# Designing a minibinder against RGS18

How can a small protein cover an exposed aromatic ring while also satisfying the acidic and basic side chains around it? That is the problem posed by this site on the RGS domain of mouse Regulator of G-protein signaling 18 (RGS18).

Target sequence: SFDKLLSHRDGVDAFTRFLKTEFSEENIEFWVACEDFKKCKEPQQIILKAKAIYEKFIQNDAPKEVNIDFHTKEVIAKSIAQPTLHSFDTAQSRVYQLMEHDSYKRFLKSETYLHLI

Starting binder, 64 residues in three helices: DELEKEVRKLMREYSQLAFESNDDSPMVDDVYAEVSRAKKENYSLEEIIEIAKRGIKELKEYLQ

The predicted pose of the binder on its target:
Amino acid sequence: SFDKLLSHRDGVDAFTRFLKTEFSEENIEFWVACEDFKKCKEPQQIILKAKAIYEKFIQNDAPKEVNIDFHTKEVIAKSIAQPTLHSFDTAQSRVYQLMEHDSYKRFLKSETYLHLI
Amino acid sequence: DELEKEVRKLMREYSQLAFESNDDSPMVDDVYAEVSRAKKENYSLEEIIEIAKRGIKELKEYLQ
Repeated sequence: SFDKLLSHRDGVDAFTRFLKTEFSEENIEFWVACEDFKKCKEPQQIILKAKAIYEKFIQNDAPKEVNIDFHTKEVIAKSIAQPTLHSFDTAQSRVYQLMEHDSYKRFLKSETYLHLI
Repeated sequence: DELEKEVRKLMREYSQLAFESNDDSPMVDDVYAEVSRAKKENYSLEEIIEIAKRGIKELKEYLQ
């Protein structure tokens, strides 16, 4: 399952390599960054990491802009001054669904996956 | 790199169209395979852009 693939470091690494062949590795990188972000314990760390994720993955013309809708981006933009550990949950879920129902199906048929198993 | 950003923008557009169509047609897989092969064979980013643009046009026409 996709959930199981993402629970293993080797699985994440293989899937990332596959997504690079499709110019879409920002999606898994964002997902991983969000998982790391949710481990933050300190308020100042939460603020700094949320800003970093926003600038890298969310804002318009971000260097690794992920595939989410305008409404989701706007909600995040309004929240970024006082973020919480849940600030990216909607975006993370949307990116997960996109990968699971699209890229993951192709990954399972790829040489990258076949060499992993 | 402005060309790589353009490729990624086009692939995001294509992925959104494919996802919203909920269409598992071979046409969708063909575009991804063509882009992946072009990247592996060191095609220029301009060539990959044209592959993606053609794929978007064709998918839009198919969905109409």

All structures and outcomes here are computed, not measured in an experiment. Each variant is made from the baseline, the best design so far, and compared with it. Residues belong to the binder unless assigned to the target.

## 1. K60R

Lys60, on helix 3, has no steady target contact. Would K60R be worth keeping for binding?

Prediction: Not especially; modelled binding barely changes, and the baseline stays. Arg60 is also off the interface, although Gln16 and Phe19 now reach target Arg94.

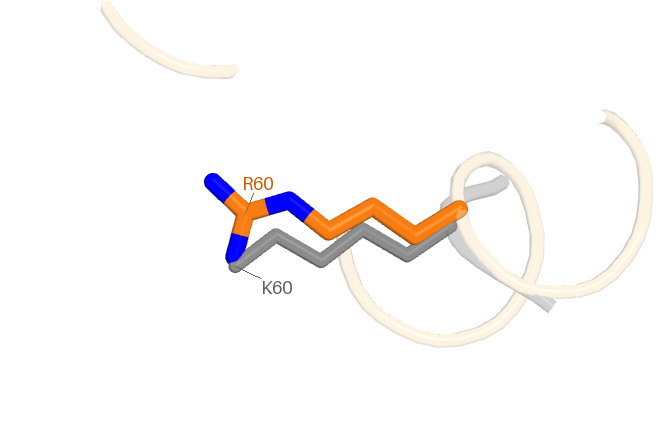
K60R, with the old side chain gray and the new one orange; target residues, blue in close-ups, are too distant to appear here. Each close-up shows one of several predicted models, with close polar atoms joined by dashes; some don't hold up in repeat predictions, and the text doesn't count them.

## 2. K5L/S36A/Y62A

Lys5 on helix 1 grazes target Asp61, Ser36 on helix 2 rests against target Thr21, and Tyr62 on helix 3 has no steady partner. Is K5L/S36A/Y62A likely to hurt the interaction?

Prediction: Yes, slightly. Leu5 brushes target Pro63 and Ala36 hardly reaches target Thr21. Salt bridges to target Lys105 and Lys109 disappear, which may explain the dip.

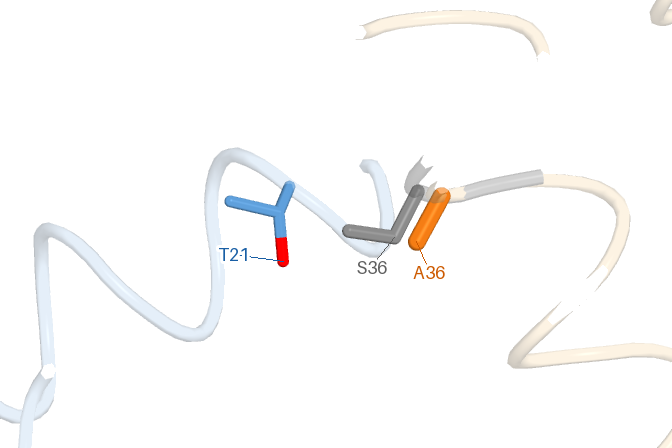
S36A beside target Thr21.

## 3. R12N/V35I/I48W

Arg12 on helix 1 holds the target's Glu65–Asn67 loop through hydrogen bonds and a salt bridge. Val35 (helix 2) and Ile48 (helix 3) press against target Phe23. Is R12N/V35I/I48W predicted to bind more strongly than the baseline?

Prediction: No, far more weakly, and no reliable bound arrangement emerges. Asparagine may be too short for the loop, or the larger side chains may crowd target Phe23.

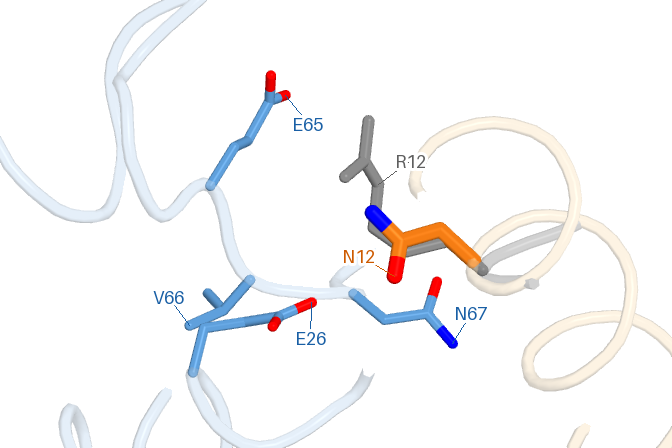
R12N with target Glu26, Glu65, Val66 and Asn67.

## 4. K5L/S21G/D23P

Lys5 grazes target Asp61, while Ser21, ending helix 1, and Asp23, in the following loop, lack steady contacts. True or false: K5L/S21G/D23P weakens predicted binding?

Prediction: False; it is expected to bind more strongly and becomes the baseline. Leu5 brushes target Pro63, a suitably nonpolar neighbour, while Tyr32 loses its hydrogen bond to target Asp102. Glycine and proline might favor the turn, but the contacts explain little.

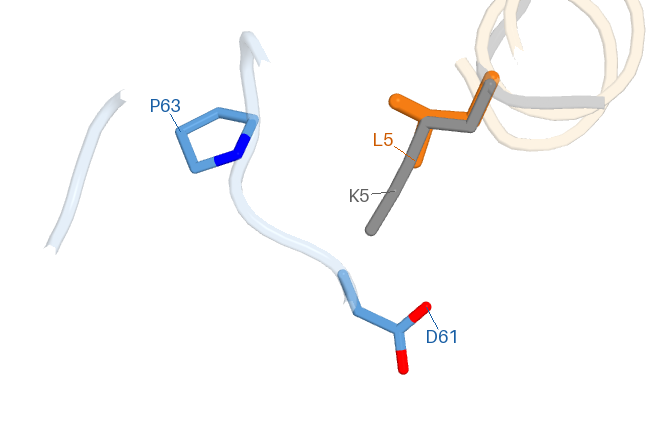
K5L with target Asp61 and Pro63.

## 5. V28D

Val28 on helix 2 lightly touches target Arg106. Would V28D bind less well than the baseline?

Prediction: Yes, computed binding falls. Asp28 forms a salt bridge with target Arg106 but also approaches target Asp102, and that repulsion may outweigh the gain.

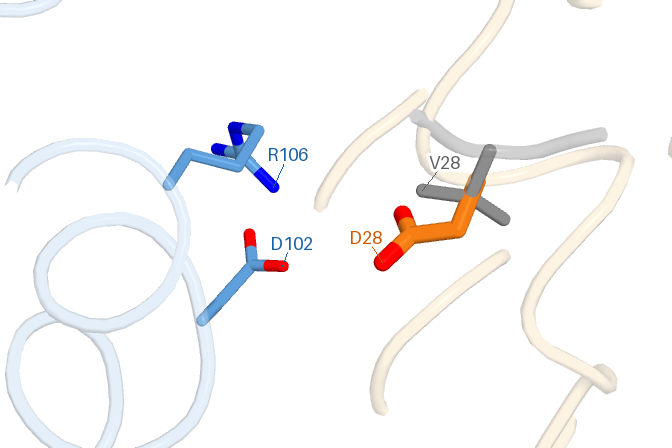
V28D with target Asp102 and Arg106.

## 6. V7P/R8F/I48F

Val7 and Arg8 on helix 1 join Ile48 around target Phe23. Arg8 also hydrogen-bonds to that residue's backbone and pairs with target Glu25 and Glu26. Would V7P/R8F/I48F be worth adopting?

Prediction: No, modelled binding declines sharply, leaving no trustworthy placement. Proline can disrupt a helix and phenylalanine cannot form salt bridges, but their effects are inseparable here.

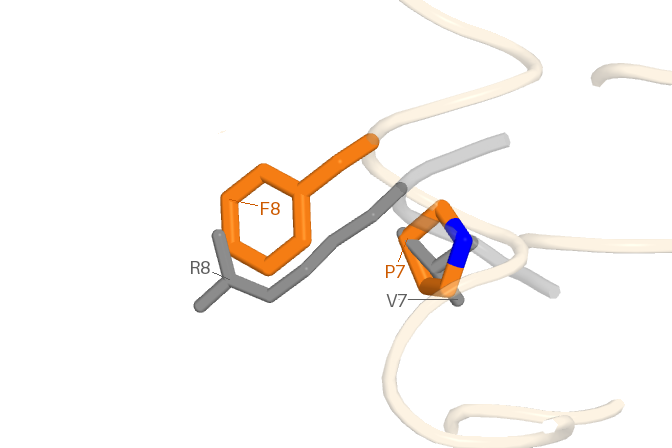
R8F and V7P, with the old binder laid onto the new pose and no target residue within range.

## 7. N22D/P23D/D30A

Loop residues Asn22 and Pro23, like Asp30 on helix 2, make no lasting target contact. Is N22D/P23D/D30A likely to hurt?

Prediction: No, the interaction probably stays the same, and the baseline is retained. The replacements also sit off the interface. Pro23 appears dispensable, at least in this combination.

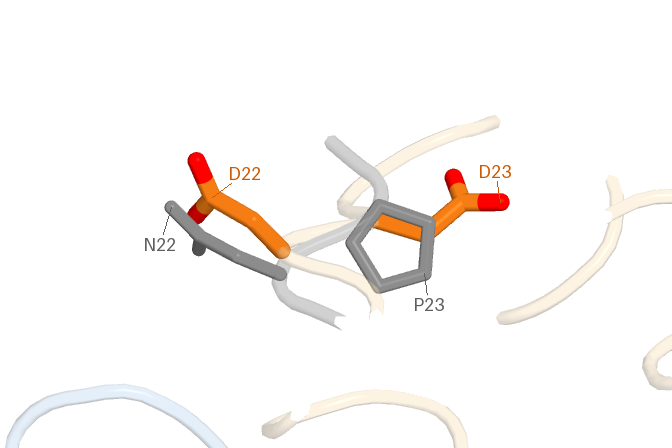
P23D and N22D, with no target residue nearby.

## 8. M11H

Met11 on helix 1 just reaches target Glu22 and Phe23. Is M11H expected to be a stronger binder than the baseline?

Prediction: No, far weaker, with no dependable complex. Despite its light contacts, methionine may provide a flexible, nonpolar filling that a polar ring cannot.

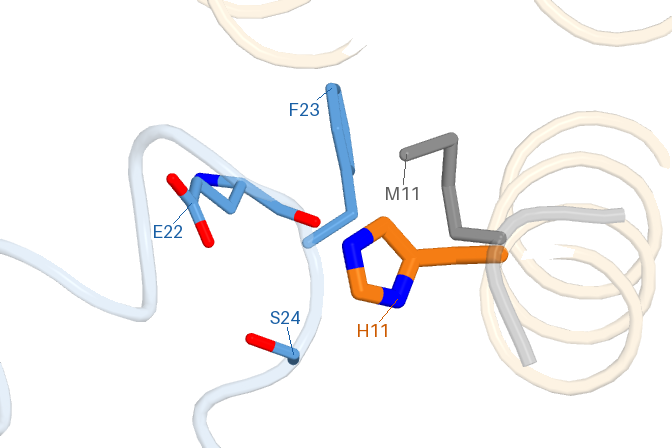
M11H with target Glu22, Phe23 and Ser24.

## 9. V7L/R12Y/S15H

Val7 contacts target Phe23, Arg12 holds the target's Glu65 loop, and Ser15 on helix 1 hydrogen-bonds to target Asp102. True or false: V7L/R12Y/S15H weakens predicted binding?

Prediction: True, by a wide margin, and the binder's position becomes uncertain. Losing arginine's charge and adding bulk at positions 7 and 15 are plausible causes.

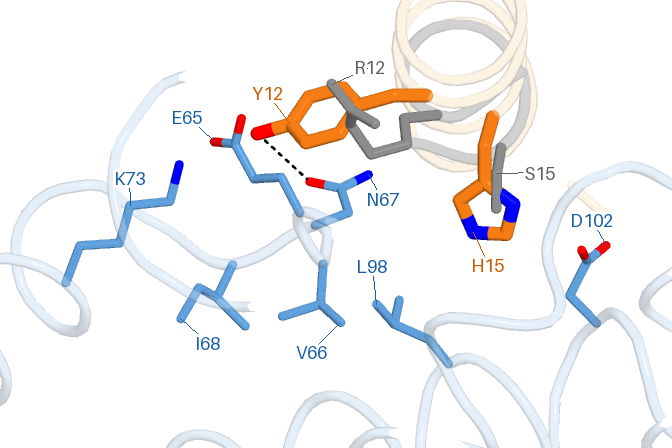
R12Y and S15H with target residues including Glu65, Asn67, Leu98 and Asp102.

## 10. V7I/Y32K/L45M

Val7 and helix 3's Leu45 flank target Phe23, while Tyr32 on helix 2 lies against target Glu22 and Arg106. Would V7I/Y32K/L45M bind less well?

Prediction: Yes, much less well in the model. Ile7 and Met45 still contact the ring. Lys32 pairs with target Asp102 but sits against the positive target Arg106, so a neutral aromatic may suit this mixed patch better.

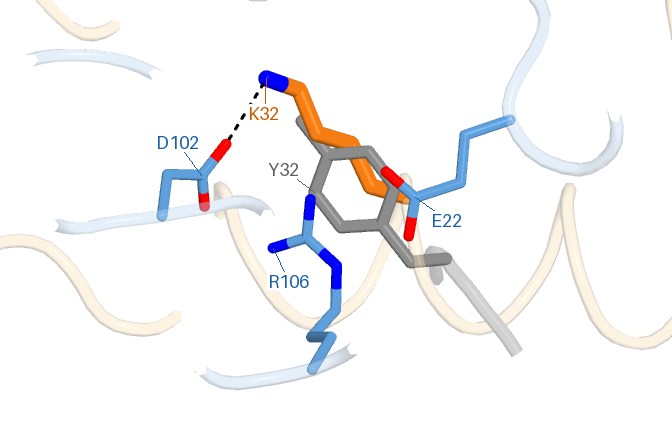
Y32K with target Glu22, Asp102 and Arg106.

## 11. K39L

Lys39 on helix 2 hydrogen-bonds to the backbone of target Lys20 and lies along target Thr21 and Phe23. Would K39L be worth keeping?

Prediction: No, computed binding declines. Leucine preserves the packing, but its side chain cannot donate the hydrogen bond, which is the likely cost.

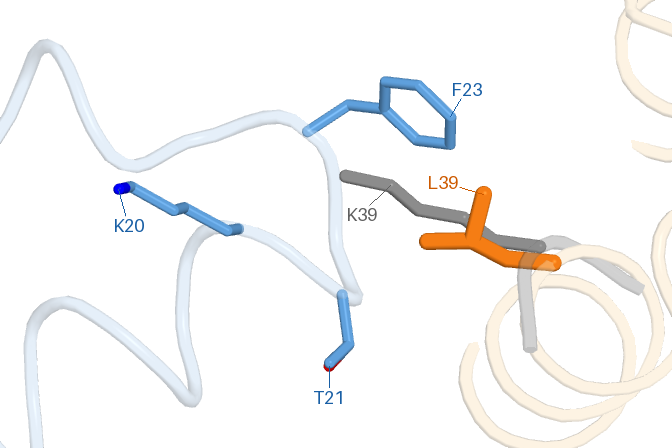
K39L with target Lys20, Thr21 and Phe23.

## 12. V7L/D29Q/I48L

Val7 and Ile48 meet target Phe23, and Asp29 on helix 2 pairs with target Lys109. Is V7L/D29Q/I48L likely to harm the interaction?

Prediction: Yes, severely. Gln29 rests on target Arg106, without the old salt bridge. Both new leucines reach target Phe23 but Leu45 no longer does, hinting that shape matters as well as hydrophobicity.

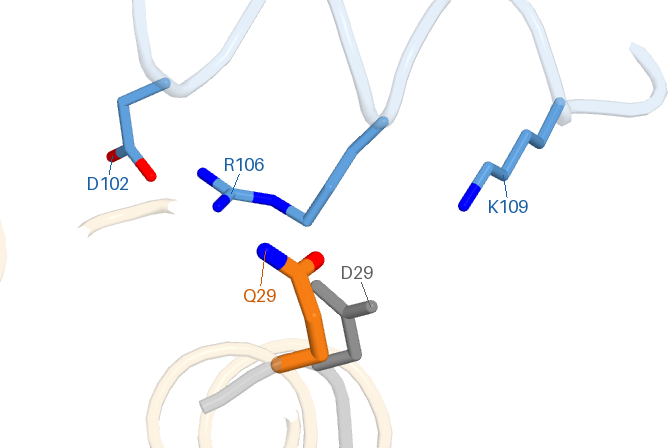
D29Q with target Asp102, Arg106 and Lys109.

## 13. D1Q

Asp1, at the N-terminus, has no steady target partner. Is D1Q modelled as a stronger binder than the baseline?

Prediction: No, weaker. Gln1 has no partner either. Arg12 loses part of its hold on the target loop, but the contacts do not show why.

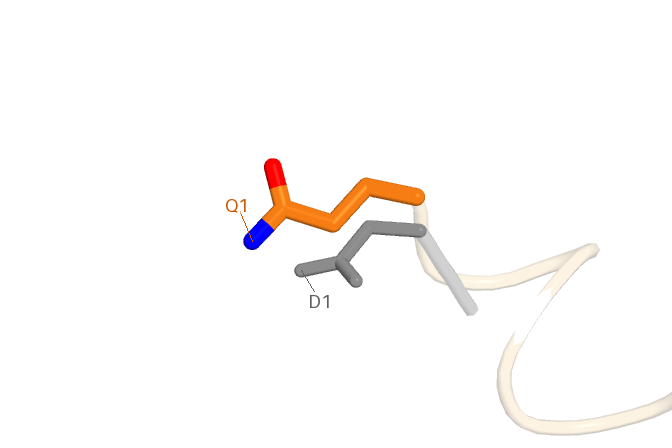
D1Q, with no target residue close enough to draw.

## 14. R12K/S15K/S36D

Arg12 grips the target's Glu65 loop, Ser15 bonds to target Asp102, and Ser36 now only skims target Thr21. True or false: R12K/S15K/S36D weakens predicted binding?

Prediction: True, it becomes weaker. Lys12 keeps the hydrogen bonds but loses the salt bridge, and Asp36 still skims target Thr21. Lys15 pairs with target Glu22 and Asp102 yet approaches target Arg106. The lost bridge and new repulsion may outweigh these gains.

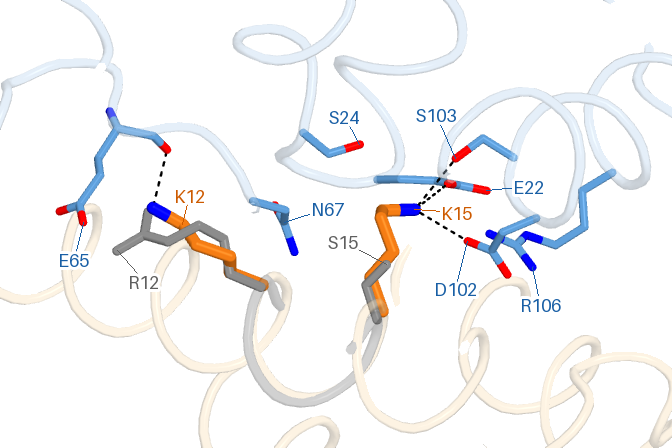
R12K and S15K with target residues including Glu22, Glu65, Asn67, Asp102 and Arg106.

## 15. F19Y

Phe19 on helix 1 leans on target Leu98 and His101. Would F19Y bind less well than the baseline?

Prediction: No, it is expected to bind slightly better and becomes the baseline. Tyr19 keeps the same partners. Its hydroxyl may suit a partly exposed edge, though no new contact accounts for the gain.

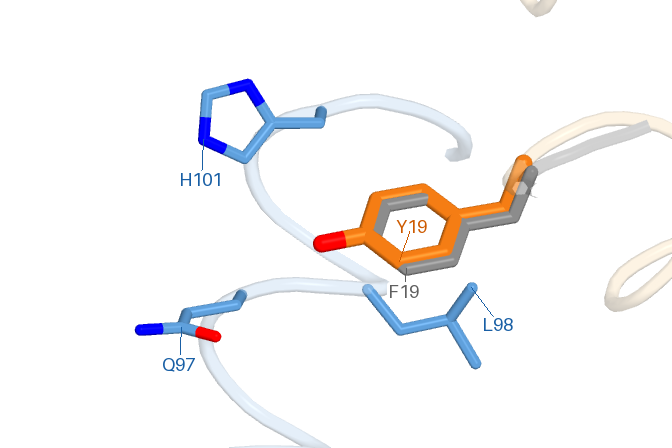
F19Y with target Gln97, Leu98 and His101.

## 16. L5K/N22G/D29L

Leu5 brushes target Pro63, Asn22 is off the interface, and Asp29 pairs with target Lys109. Would L5K/N22G/D29L be worth adopting?

Prediction: No, modelled binding drops. Lys5 hydrogen-bonds to the backbone of target Asp61, while Gly22 and Leu29 find no steady partner. The missing salt bridge may contribute, as may contacts lost by Ser15 and Tyr19.

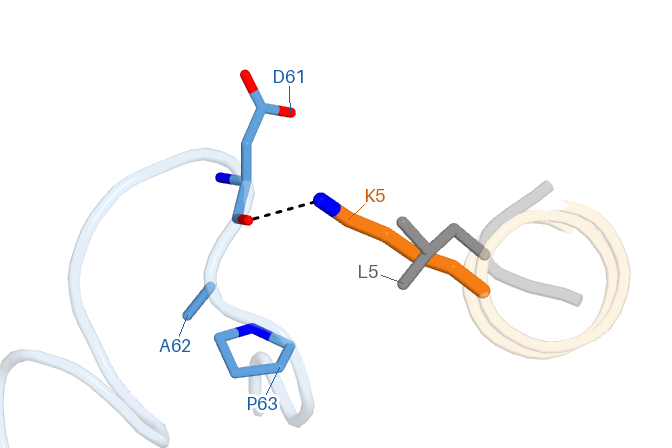
L5K with target Asp61, Ala62 and Pro63.

## 17. Q16R/Y19W/D24E

Gln16 on helix 1 grazes target Asn67, Tyr19 covers target Leu98 and His101, and loop residue Asp24 pairs with target Lys105. Is Q16R/Y19W/D24E likely to hurt?

Prediction: No, expected binding is about level, so the baseline stands. Arg16 hydrogen-bonds to target Asn67, Trp19 keeps the aromatic packing, and Glu24 drops the salt bridge. Gains and losses may cancel.

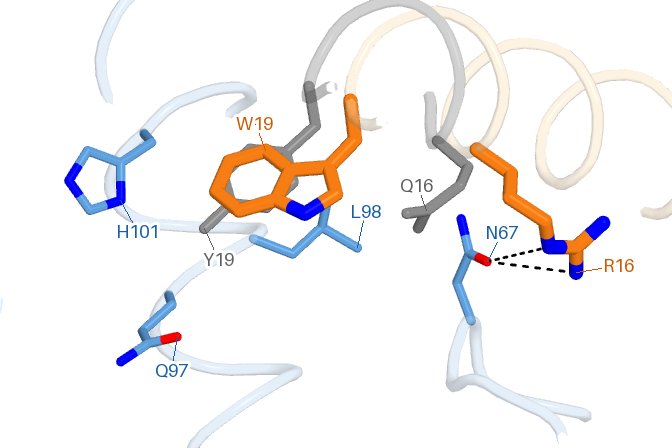
Y19W and Q16R with target Asn67, Gln97, Leu98 and His101.

## 18. D30A/S44P/K53E

Asp30 on helix 2, Ser44 in the next loop and Lys53 on helix 3 all lack steady target contacts. Is D30A/S44P/K53E predicted to bind more strongly?

Prediction: Yes, slightly, and it becomes the baseline. The new residues stay off the interface, while Lys39 settles against target Lys20. The effect is probably indirect, perhaps through proline stiffening the loop.

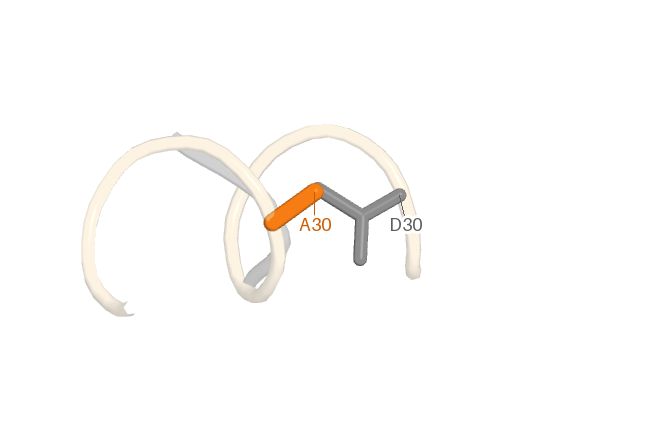
D30A, with no target residue in range.

## 19. M11K

Met11 lightly contacts target Glu22 and Phe23. True or false: M11K weakens predicted binding?

Prediction: True, greatly. Lys11 lies against target Phe23, hydrogen-bonds to target Ser24 and pairs with target Glu26, while Arg12 loses its salt bridge. As with histidine, the cost of burying a polar group may be too high.

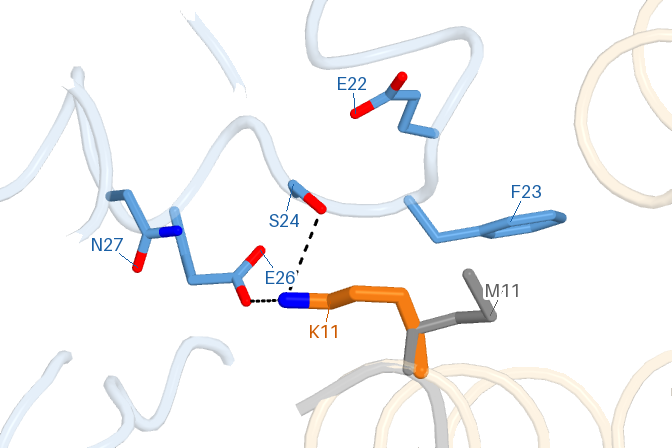
M11K with target Glu22, Phe23, Ser24, Glu26 and Asn27.

## The resulting design

Variant 18 is the overall best, carrying K5L/F19Y/S21G/D23P/D30A/S44P/K53E. It is predicted to bind far better than the start, with moderate confidence in the modelled interface.

Final sequence: DELELEVRKLMREYSQLAYEGNPDSPMVDAVYAEVSRAKKENYPLEEIIEIAERGIKELKEYLQ

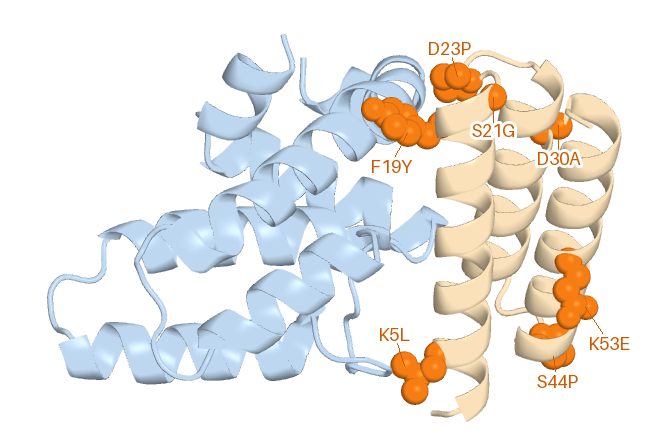
The final complex, with the target pale blue, the binder pale orange and side chains that differ from the start as orange spheres.

## What this target wants

The predictions favor a closely fitted nonpolar cradle for target Phe23, built from Val7, Val35, Leu45 and Ile48, with Met11 alongside. Around it, they favor long basic side chains that reach the target's backbone: Arg8, which also pairs with target Glu25 and Glu26, Arg12 at target Glu65, and Lys39 at target Lys20. Of these, only Met11 and Lys39 are tested alone, so the rest is inferred from contacts and combined substitutions.

Along the target helix spanning Leu98 to Lys109, the favored design offers a small hydrogen-bond donor at position 15, aromatic rings at 19 and 32, and aspartates at 24 and 29 facing target Lys105 and Lys109. Tyrosine has a slight predicted edge over phenylalanine at 19.

The predictions argue against histidine or lysine at 11, losing the hydrogen bond at 39, and, less directly, reshaping the cradle. They also discourage new charges near target Asp102 and Arg106, where attracting one tends to repel the other. They favor leaving the centre intact and making changes at the rim and away from the interface.